How can a small protein cover a greasy patch when charged side chains line its edge? Burying nonpolar surface is favorable, but stripping water from a charge is costly unless a partner takes its place. That was the problem posed by this site on a MerR family transcriptional regulator from Streptosporangiales, approached here with a helical minibinder of 92 residues.

Target sequence: MSLPMDDEHAALFTVGQVADMLEVQQAFLRRIDTQQVVSPQRSAGGQRRYSRSEIGRIQQVVTMMDQGMTLPAIRHIIELQHQLAEITRERDELAARLAAHTRGSASDERAGEGGDESSR

Starting binder: HLSTKEQAEVLRQRAAEYTDEMMARARAEGGEGDPATRRQLQQLQNEKKFAKYSAEVIAESADEYGEDSEATRRLLVEHARFVDHLGALAAQ

A model of the two together, with the target as the first chain:
Amino acid sequence: MSLPMDDEHAALFTVGQVADMLEVQQAFLRRIDTQQVVSPQRSAGGQRRYSRSEIGRIQQVVTMMDQGMTLPAIRHIIELQHQLAEITRERDELAARLAAHTRGSASDERAGEGGDESSR
Amino acid sequence: HLSTKEQAEVLRQRAAEYTDEMMARARAEGGEGDPATRRQLQQLQNEKKFAKYSAEVIAESADEYGEDSEATRRLLVEHARFVDHLGALAAQ
Repeated sequence: MSLPMDDEHAALFTVGQVADMLEVQQAFLRRIDTQQVVSPQRSAGGQRRYSRSEIGRIQQVVTMMDQGMTLPAIRHIIELQHQLAEITRERDELAARLAAHTRGSASDERAGEGGDESSR
Repeated sequence: HLSTKEQAEVLRQRAAEYTDEMMARARAEGGEGDPATRRQLQQLQNEKKFAKYSAEVIAESADEYGEDSEATRRLLVEHARFVDHLGALAAQ
């Protein structure tokens, strides 16, 4: 299991560095930006700058293309993954809130019925 | 005591050593024509290049904001975590 990664939010890497790292054309990086598959931030001078997190997503895009997927299909998969993650997070948060509320209600009932005196 | 730039370069060199070891092992255990082996070798080369560019970004941050800046130190910490992860994989 890989260590928890602190997603680096700073957009530090240039288009040229990313293109060389992943062995893709700079035009490809511009195309996936235009098609909203991976859209990097802009520097003060207007240059595309990629974060470590965005490089990871580009690596996934390249892998999917090597497997024969089209960019529209990849965009849909990434969108569905994002939606699933959001739904899962919301469900986990609601479940945790429900569990805490149920435990608090059960604890209040025991406290009201003698919880503090039950130990001593 | 090593400067932040020097620490980043030492870590980059370790990453290169780890990835080179893993690539050599993958070549010895797999066939070069095997698509899975080629994907593994490509991924390891990407990790090696990532370490290279991470060290360059750290050096630029040190020049622009200072070696002891919070931004530069955070980048070094993340770089070290990445290299340690590669070392753990190489040890397997």

All structures and binding outcomes described here were computed, and none was measured. Each variant was built on the running best and compared with it, and every change was in the binder.

## Variant 1: Q45R/L75Q

In the starting binder, Gln45 on helix 2 had no steady target contact, while Leu75 on helix 3 rested against target Leu12. Grafting Q45R/L75Q onto this design improved its predicted grip, and both changes were carried forward.

Arg45 formed a salt bridge with target Glu23, and Gln75 kept the contact with Leu12. The new charge pair was a plausible contributor, but neither change was tested alone.

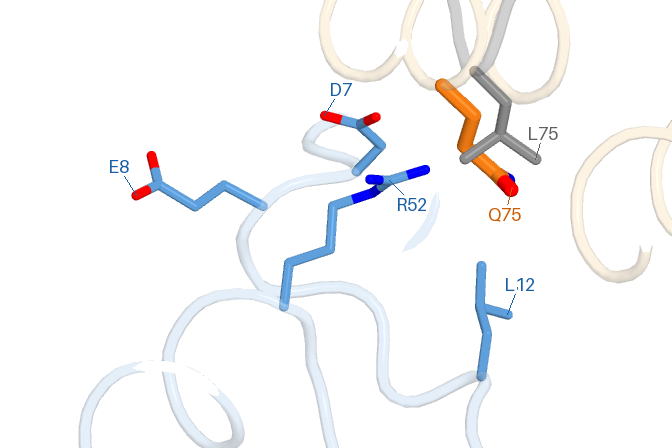
L75Q beside target Asp7, Glu8, Leu12 and Arg52, with the old side chain gray, the new one orange and target residues blue. The close-ups each come from a single predicted structure, whose polar contacts are dashed; the description keeps to bonds found in a majority of the models.

## Variant 2: Q42I/E47Y

On binder helix 2, Gln42 only grazed target Leu22 and Glu23, and Glu47 had no lasting partner on the target. The prediction for Q42I/E47Y was reduced binding, so the pair was dropped.

Ile42 made no steady contact, while Tyr47 lay against target Met1 and Leu3. Binder Arg45 and Phe82 also gained packing against target Glu23 and Pro4, respectively. These added contacts did not explain the loss, and neither change could be singled out.

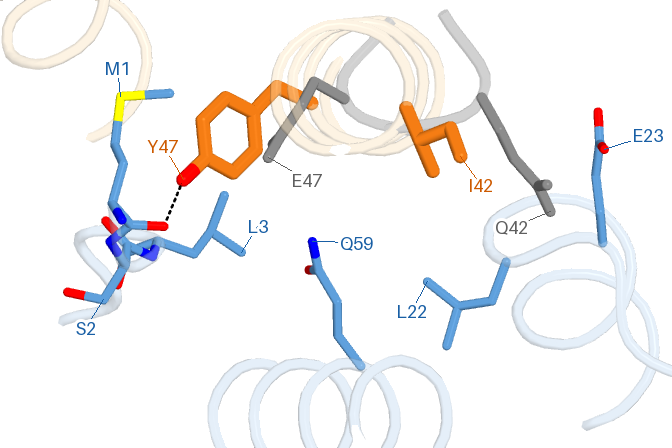
Q42I/E47Y with target Met1, Leu3, Leu22 and Glu23.

## Variant 3: V57Q

Val57, on binder helix 2, sat against target Leu12 and Phe13. The computed consequence of V57Q for complex formation was a loss, and valine stayed.

Gln57 touched the same residues. Its amide probably gave up water without finding hydrogen bonds on these nonpolar side chains, a cost that valine avoided.

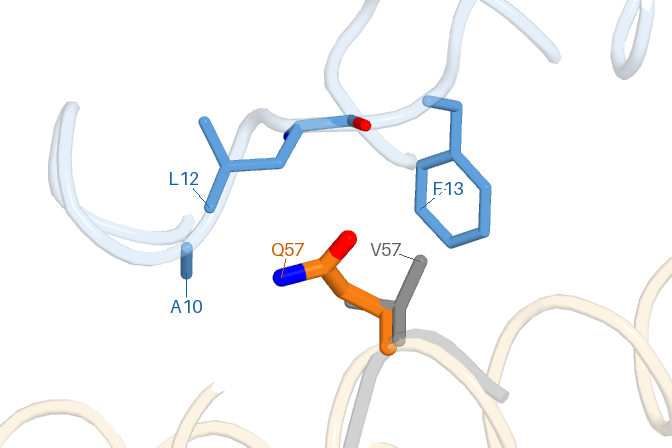
V57Q next to target Ala10, Leu12 and Phe13.

## Variant 4: Q75D

Binder Gln75 leaned on target Leu12. Introducing Q75D into the running best loosened its modelled hold on the target, and the change was set aside.

Asp75 still reached Leu12, but now placed a negative charge against a hydrocarbon side chain. Partly burying a carboxylate likely cost more than burying a neutral amide.

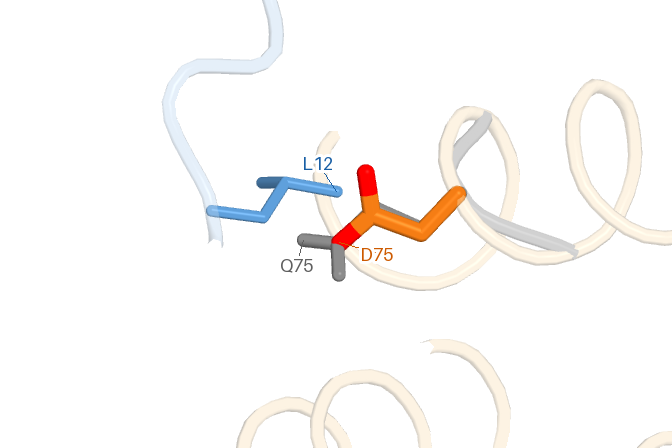
Q75D at target Leu12, with the old binder laid onto the new pose.

## Variant 5: K49H/S54H

Lys49, on binder helix 2, formed salt bridges with target Asp20 and Glu23, hydrogen-bonded to the Asp20 backbone and lay along Met21. Binder Ser54 hydrogen-bonded to target Arg52. For K49H/S54H, the prediction was greatly reduced binding, and neither change was kept.

The binder could no longer be placed reliably, so there were no new contacts to interpret. Either histidine, or both, might have been responsible.

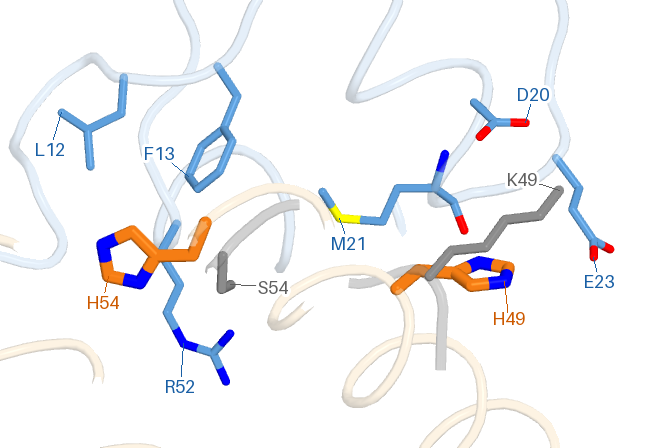
K49H/S54H with target Asp20, Met21, Glu23 and Arg52.

## Variant 6: K49H

K49H alone replaced the lysine that engaged target Asp20, Met21 and Glu23, leaving binder Ser54 intact. Its predicted effect on complex formation was a large loss, so lysine remained.

Again no dependable pose emerged. K49H was thus sufficient for the damage, while the effect of S54H stayed unknown. Histidine is shorter than lysine and mostly neutral, so it probably could not span the two acids or balance their charge.

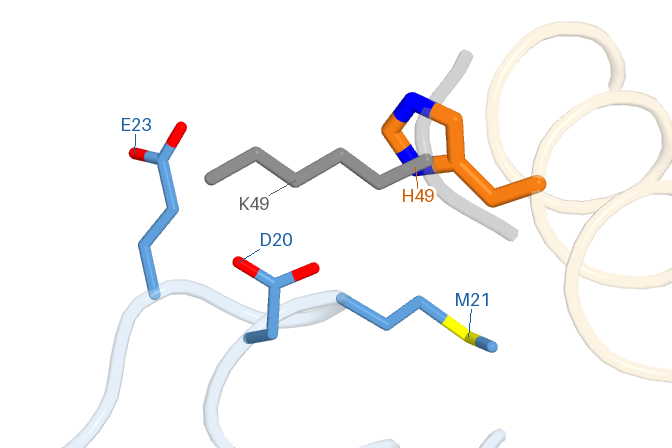
K49H near target Asp20, Met21 and Glu23.

## Variant 7: I58R

Ile58, on binder helix 2, only brushed target Arg52. Grafting I58R onto the running best sharply weakened its predicted grip, and isoleucine was retained.

With no trustworthy pose, the cause was uncertain. The new arginine may have repelled target Arg52, or losing isoleucine may have disturbed the packing of the binder's own helices. Faint contact with the target did not make this position free to change.

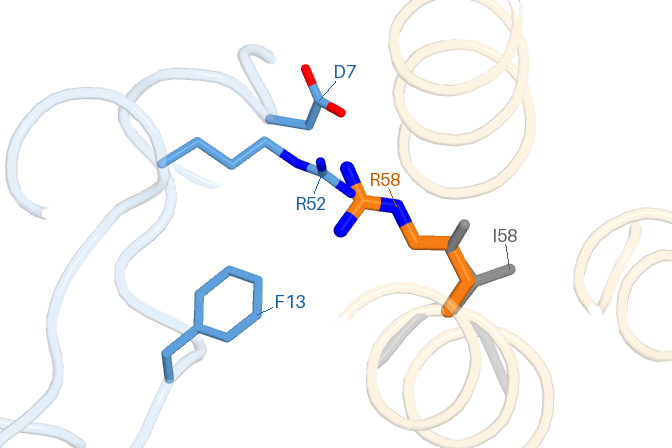
I58R laid onto the earlier design's pose, with target Asp7, Phe13 and Arg52.

## Variant 8: Y53F

Tyr53, on binder helix 2, nestled among target Phe13, Gln17, Asp20 and Met21 and hydrogen-bonded to Asp20. Y53F, which removed only the hydroxyl, was predicted to reduce binding severely and was discarded.

Phe53 kept all those neighbors but lost the hydrogen bond. The likely penalty was a ring that still screened the target's carboxylate from water while offering it no partner.

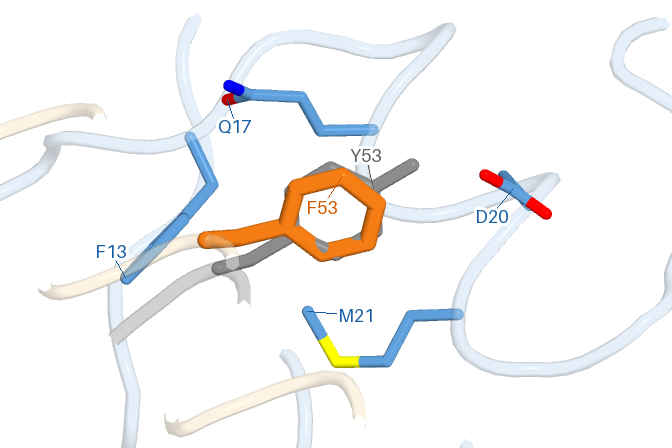
Y53F among target Phe13, Gln17, Asp20 and Met21.

## Variant 9: R74V

Arg74, on binder helix 3, made only glancing contact with target Asp7. The computed consequence of R74V for complex formation was a gain, and it joined Q45R/L75Q in the running best.

The pose shifted, with Val74 settling against target Met5 and binder Asn46 reaching target Met21. A compact nonpolar group may have suited this spot better than a flexible arginine that formed no steady salt bridge, although the repositioning could also have contributed.

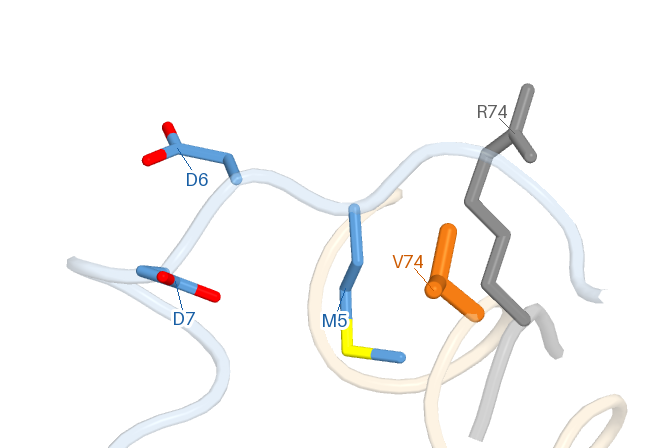
R74V beside target Met5, Asp6 and Asp7.

## Variant 10: Q42R

In the new running best, binder Gln42 hydrogen-bonded to target Glu23. Adding Q42R left the modelled grip about the same, so it was not adopted.

Arg42 formed salt bridges with target Glu23 and Asp66 and a hydrogen bond to the Leu22 backbone. However, binder Lys49 lost its bridge to Glu23, and binder Asn46 lost contact with target Met21. The new interactions seemed to replace existing ones with little net benefit.

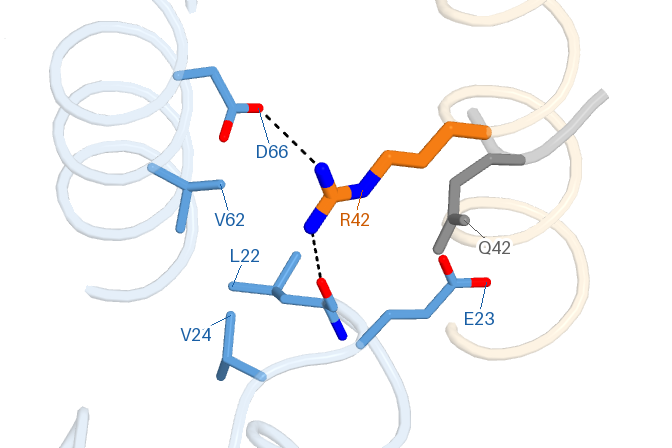
Q42R with target Leu22, Glu23 and Asp66.

## Variant 11: V57M/R81W

Binder Val57 covered target Leu12 and Phe13, whereas Arg81 on binder helix 3 had no regular target contact. The prediction for V57M/R81W was much weaker binding, and both were rejected.

No reliable arrangement of the complex was found. Methionine might have crowded a spot that fitted valine, or tryptophan might have disrupted its surroundings, but the pair could not distinguish these possibilities.

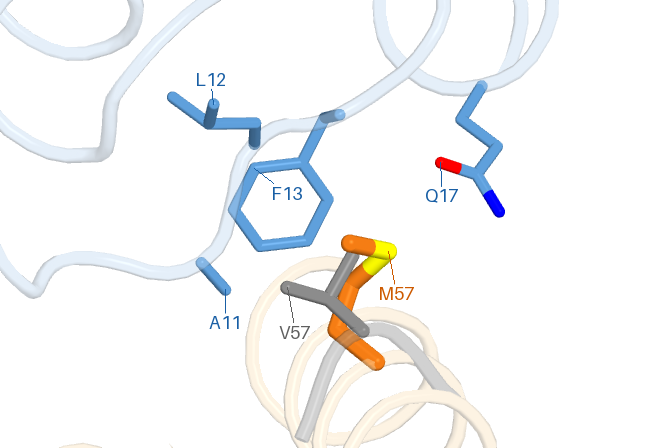
V57M near target Ala11, Leu12, Phe13 and Gln17.

## Variant 12: Q42K

Q42K put a lysine in place of the glutamine that hydrogen-bonded to target Glu23. It made essentially no difference to predicted complex formation, and Gln42 stayed.

Lys42 merely skimmed target Leu22, Glu23, Val62 and Asp66. Binder Val74 gained contact with target Asp7, while binder Asn46 parted from target Met21. Together with Q42R, this suggested that extra positive charge at position 42 offered little.

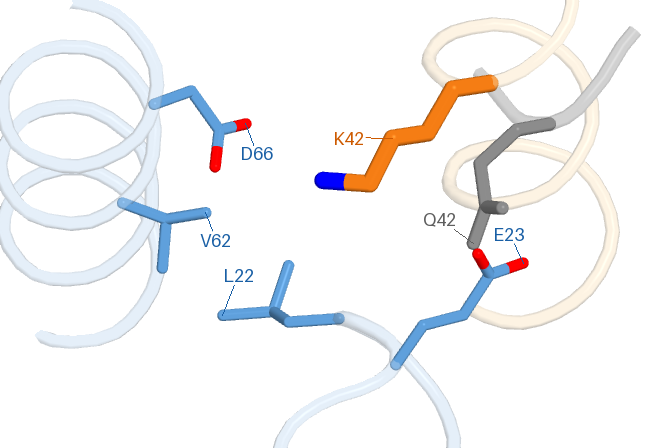
Q42K with target Leu22, Glu23, Val62 and Asp66.

## Variant 13: Q75N

By this stage, binder Gln75 both touched target Leu12 and hydrogen-bonded to target Arg52. Placing Q75N in the running best greatly loosened its computed hold, so glutamine was kept.

Asn75 scarcely reached either residue, and binder Asn46 and Val74 lost their respective contacts with target Met21 and Met5. Asparagine carries the same amide on a chain one carbon shorter, so reach probably mattered. Shortness may also have added to the cost of Q75D.

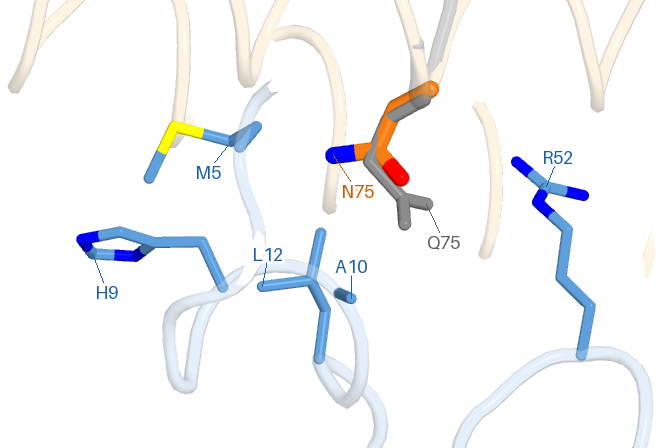
Q75N with target Met5, Leu12 and Arg52.

## Variant 14: R45S

Binder Arg45 held a salt bridge to target Glu23. R45S was predicted to reduce binding and was not carried forward.

Ser45 made only faint contact with Glu23, presumably being too short, as well as uncharged, to replace arginine. This supported a role for the salt bridge, though it did not settle what L75Q had contributed in the first variant.

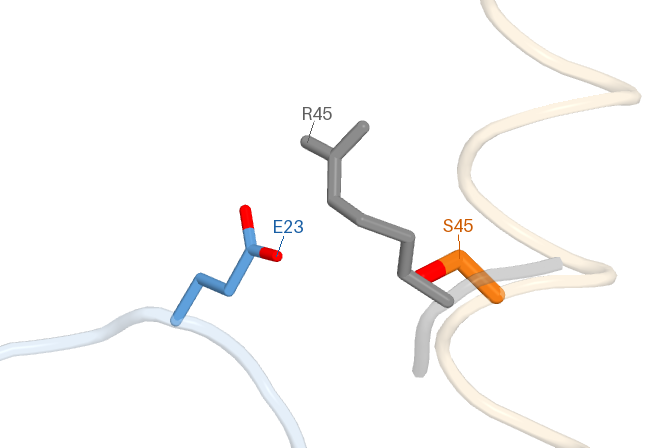
R45S opposite target Glu23.

## Variant 15: E60H

Glu60, on binder helix 2, had no persistent contact with the target. The modelled effect of E60H on complex formation was a loss, and glutamate remained.

His60 found no steady partner either, but the pose moved. Binder Gln42 and Gln75 lost their hydrogen bonds to target Glu23 and Arg52, and binder Asn46 left target Met21. Direct contacts did not explain the shift, though Glu60 may have supplied longer-range attraction to target Arg49.

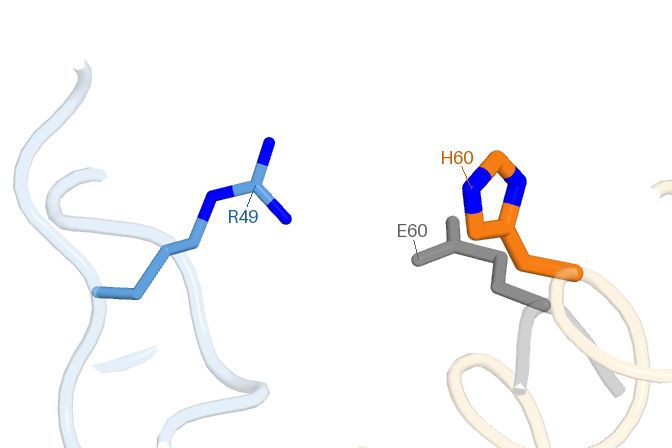
E60H near target Arg49.

## Variant 16: N46F

Asn46, on binder helix 2, lay against target Met21 and Leu22. Grafting N46F onto the running best improved its predicted grip, and the change was kept.

Phe46 retained those contacts and extended to target Ile55 and Gln59, probably filling a largely nonpolar hollow better than the small amide had. As the pose shifted, binder Gln43 hydrogen-bonded to target Gln59 and binder Glu60 paired with target Arg49.

There were apparent costs too. Binder Glu78 approached the like charge of target Asp7, binder Phe50 left target Ile55, and binder Gln42 and Ser54 lost their hydrogen bonds to target Glu23 and Arg52.

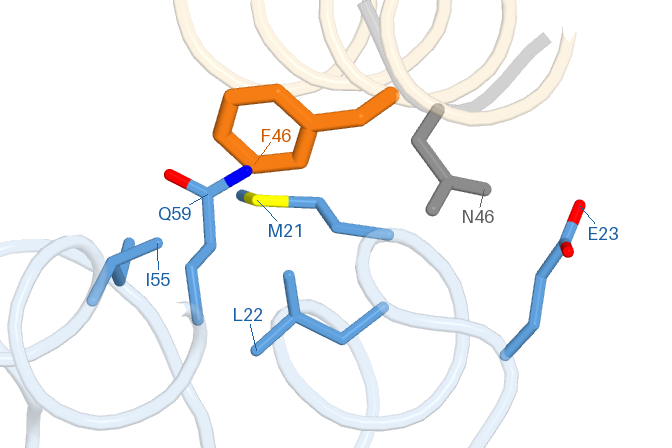
N46F among target Met21, Leu22, Ile55 and Gln59.

## The final design

The best design overall carried Q45R/N46F/R74V/L75Q. Its interface was modelled with confidence, and its predicted binding was far better than that of the start.

Final sequence: HLSTKEQAEVLRQRAAEYTDEMMARARAEGGEGDPATRRQLQQLRFEKKFAKYSAEVIAESADEYGEDSEATRVQLVEHARFVDHLGALAAQ

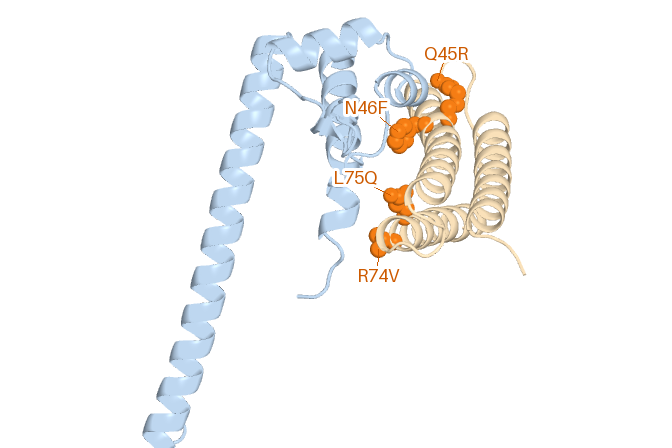
The whole final complex, with the target pale blue, the binder pale orange and side chains that differ from the start as orange spheres.

## What the target wanted

The predictions favored an interface carried mainly by binder helix 2, with Phe46, Phe50, Tyr53 and Val57 covering the nonpolar surface around target Leu12, Phe13, Met21 and Leu22. They preferred an aromatic ring at position 46, a small hydrophobic side chain at 57, and a ring with a hydroxyl at 53 to partner target Asp20. Along the edge, they favored long positive side chains, binder Lys49 for target Asp20 and Glu23 and binder Arg45 for Glu23, with binder Glu60 facing target Arg49. On helix 3, they favored valine at 74 and glutamine over shorter polar residues at 75, although Gln75 was not among the final pose's steady contacts.

The predictions argued most strongly against histidine at binder position 49, arginine at 58, asparagine at 75 and removal of the Tyr53 hydroxyl. They also disfavored an amide at 57 and gave no reward for positive charge at 42. Overall, they favored covering the greasy patch closely while giving the charges around it partners long enough to reach them.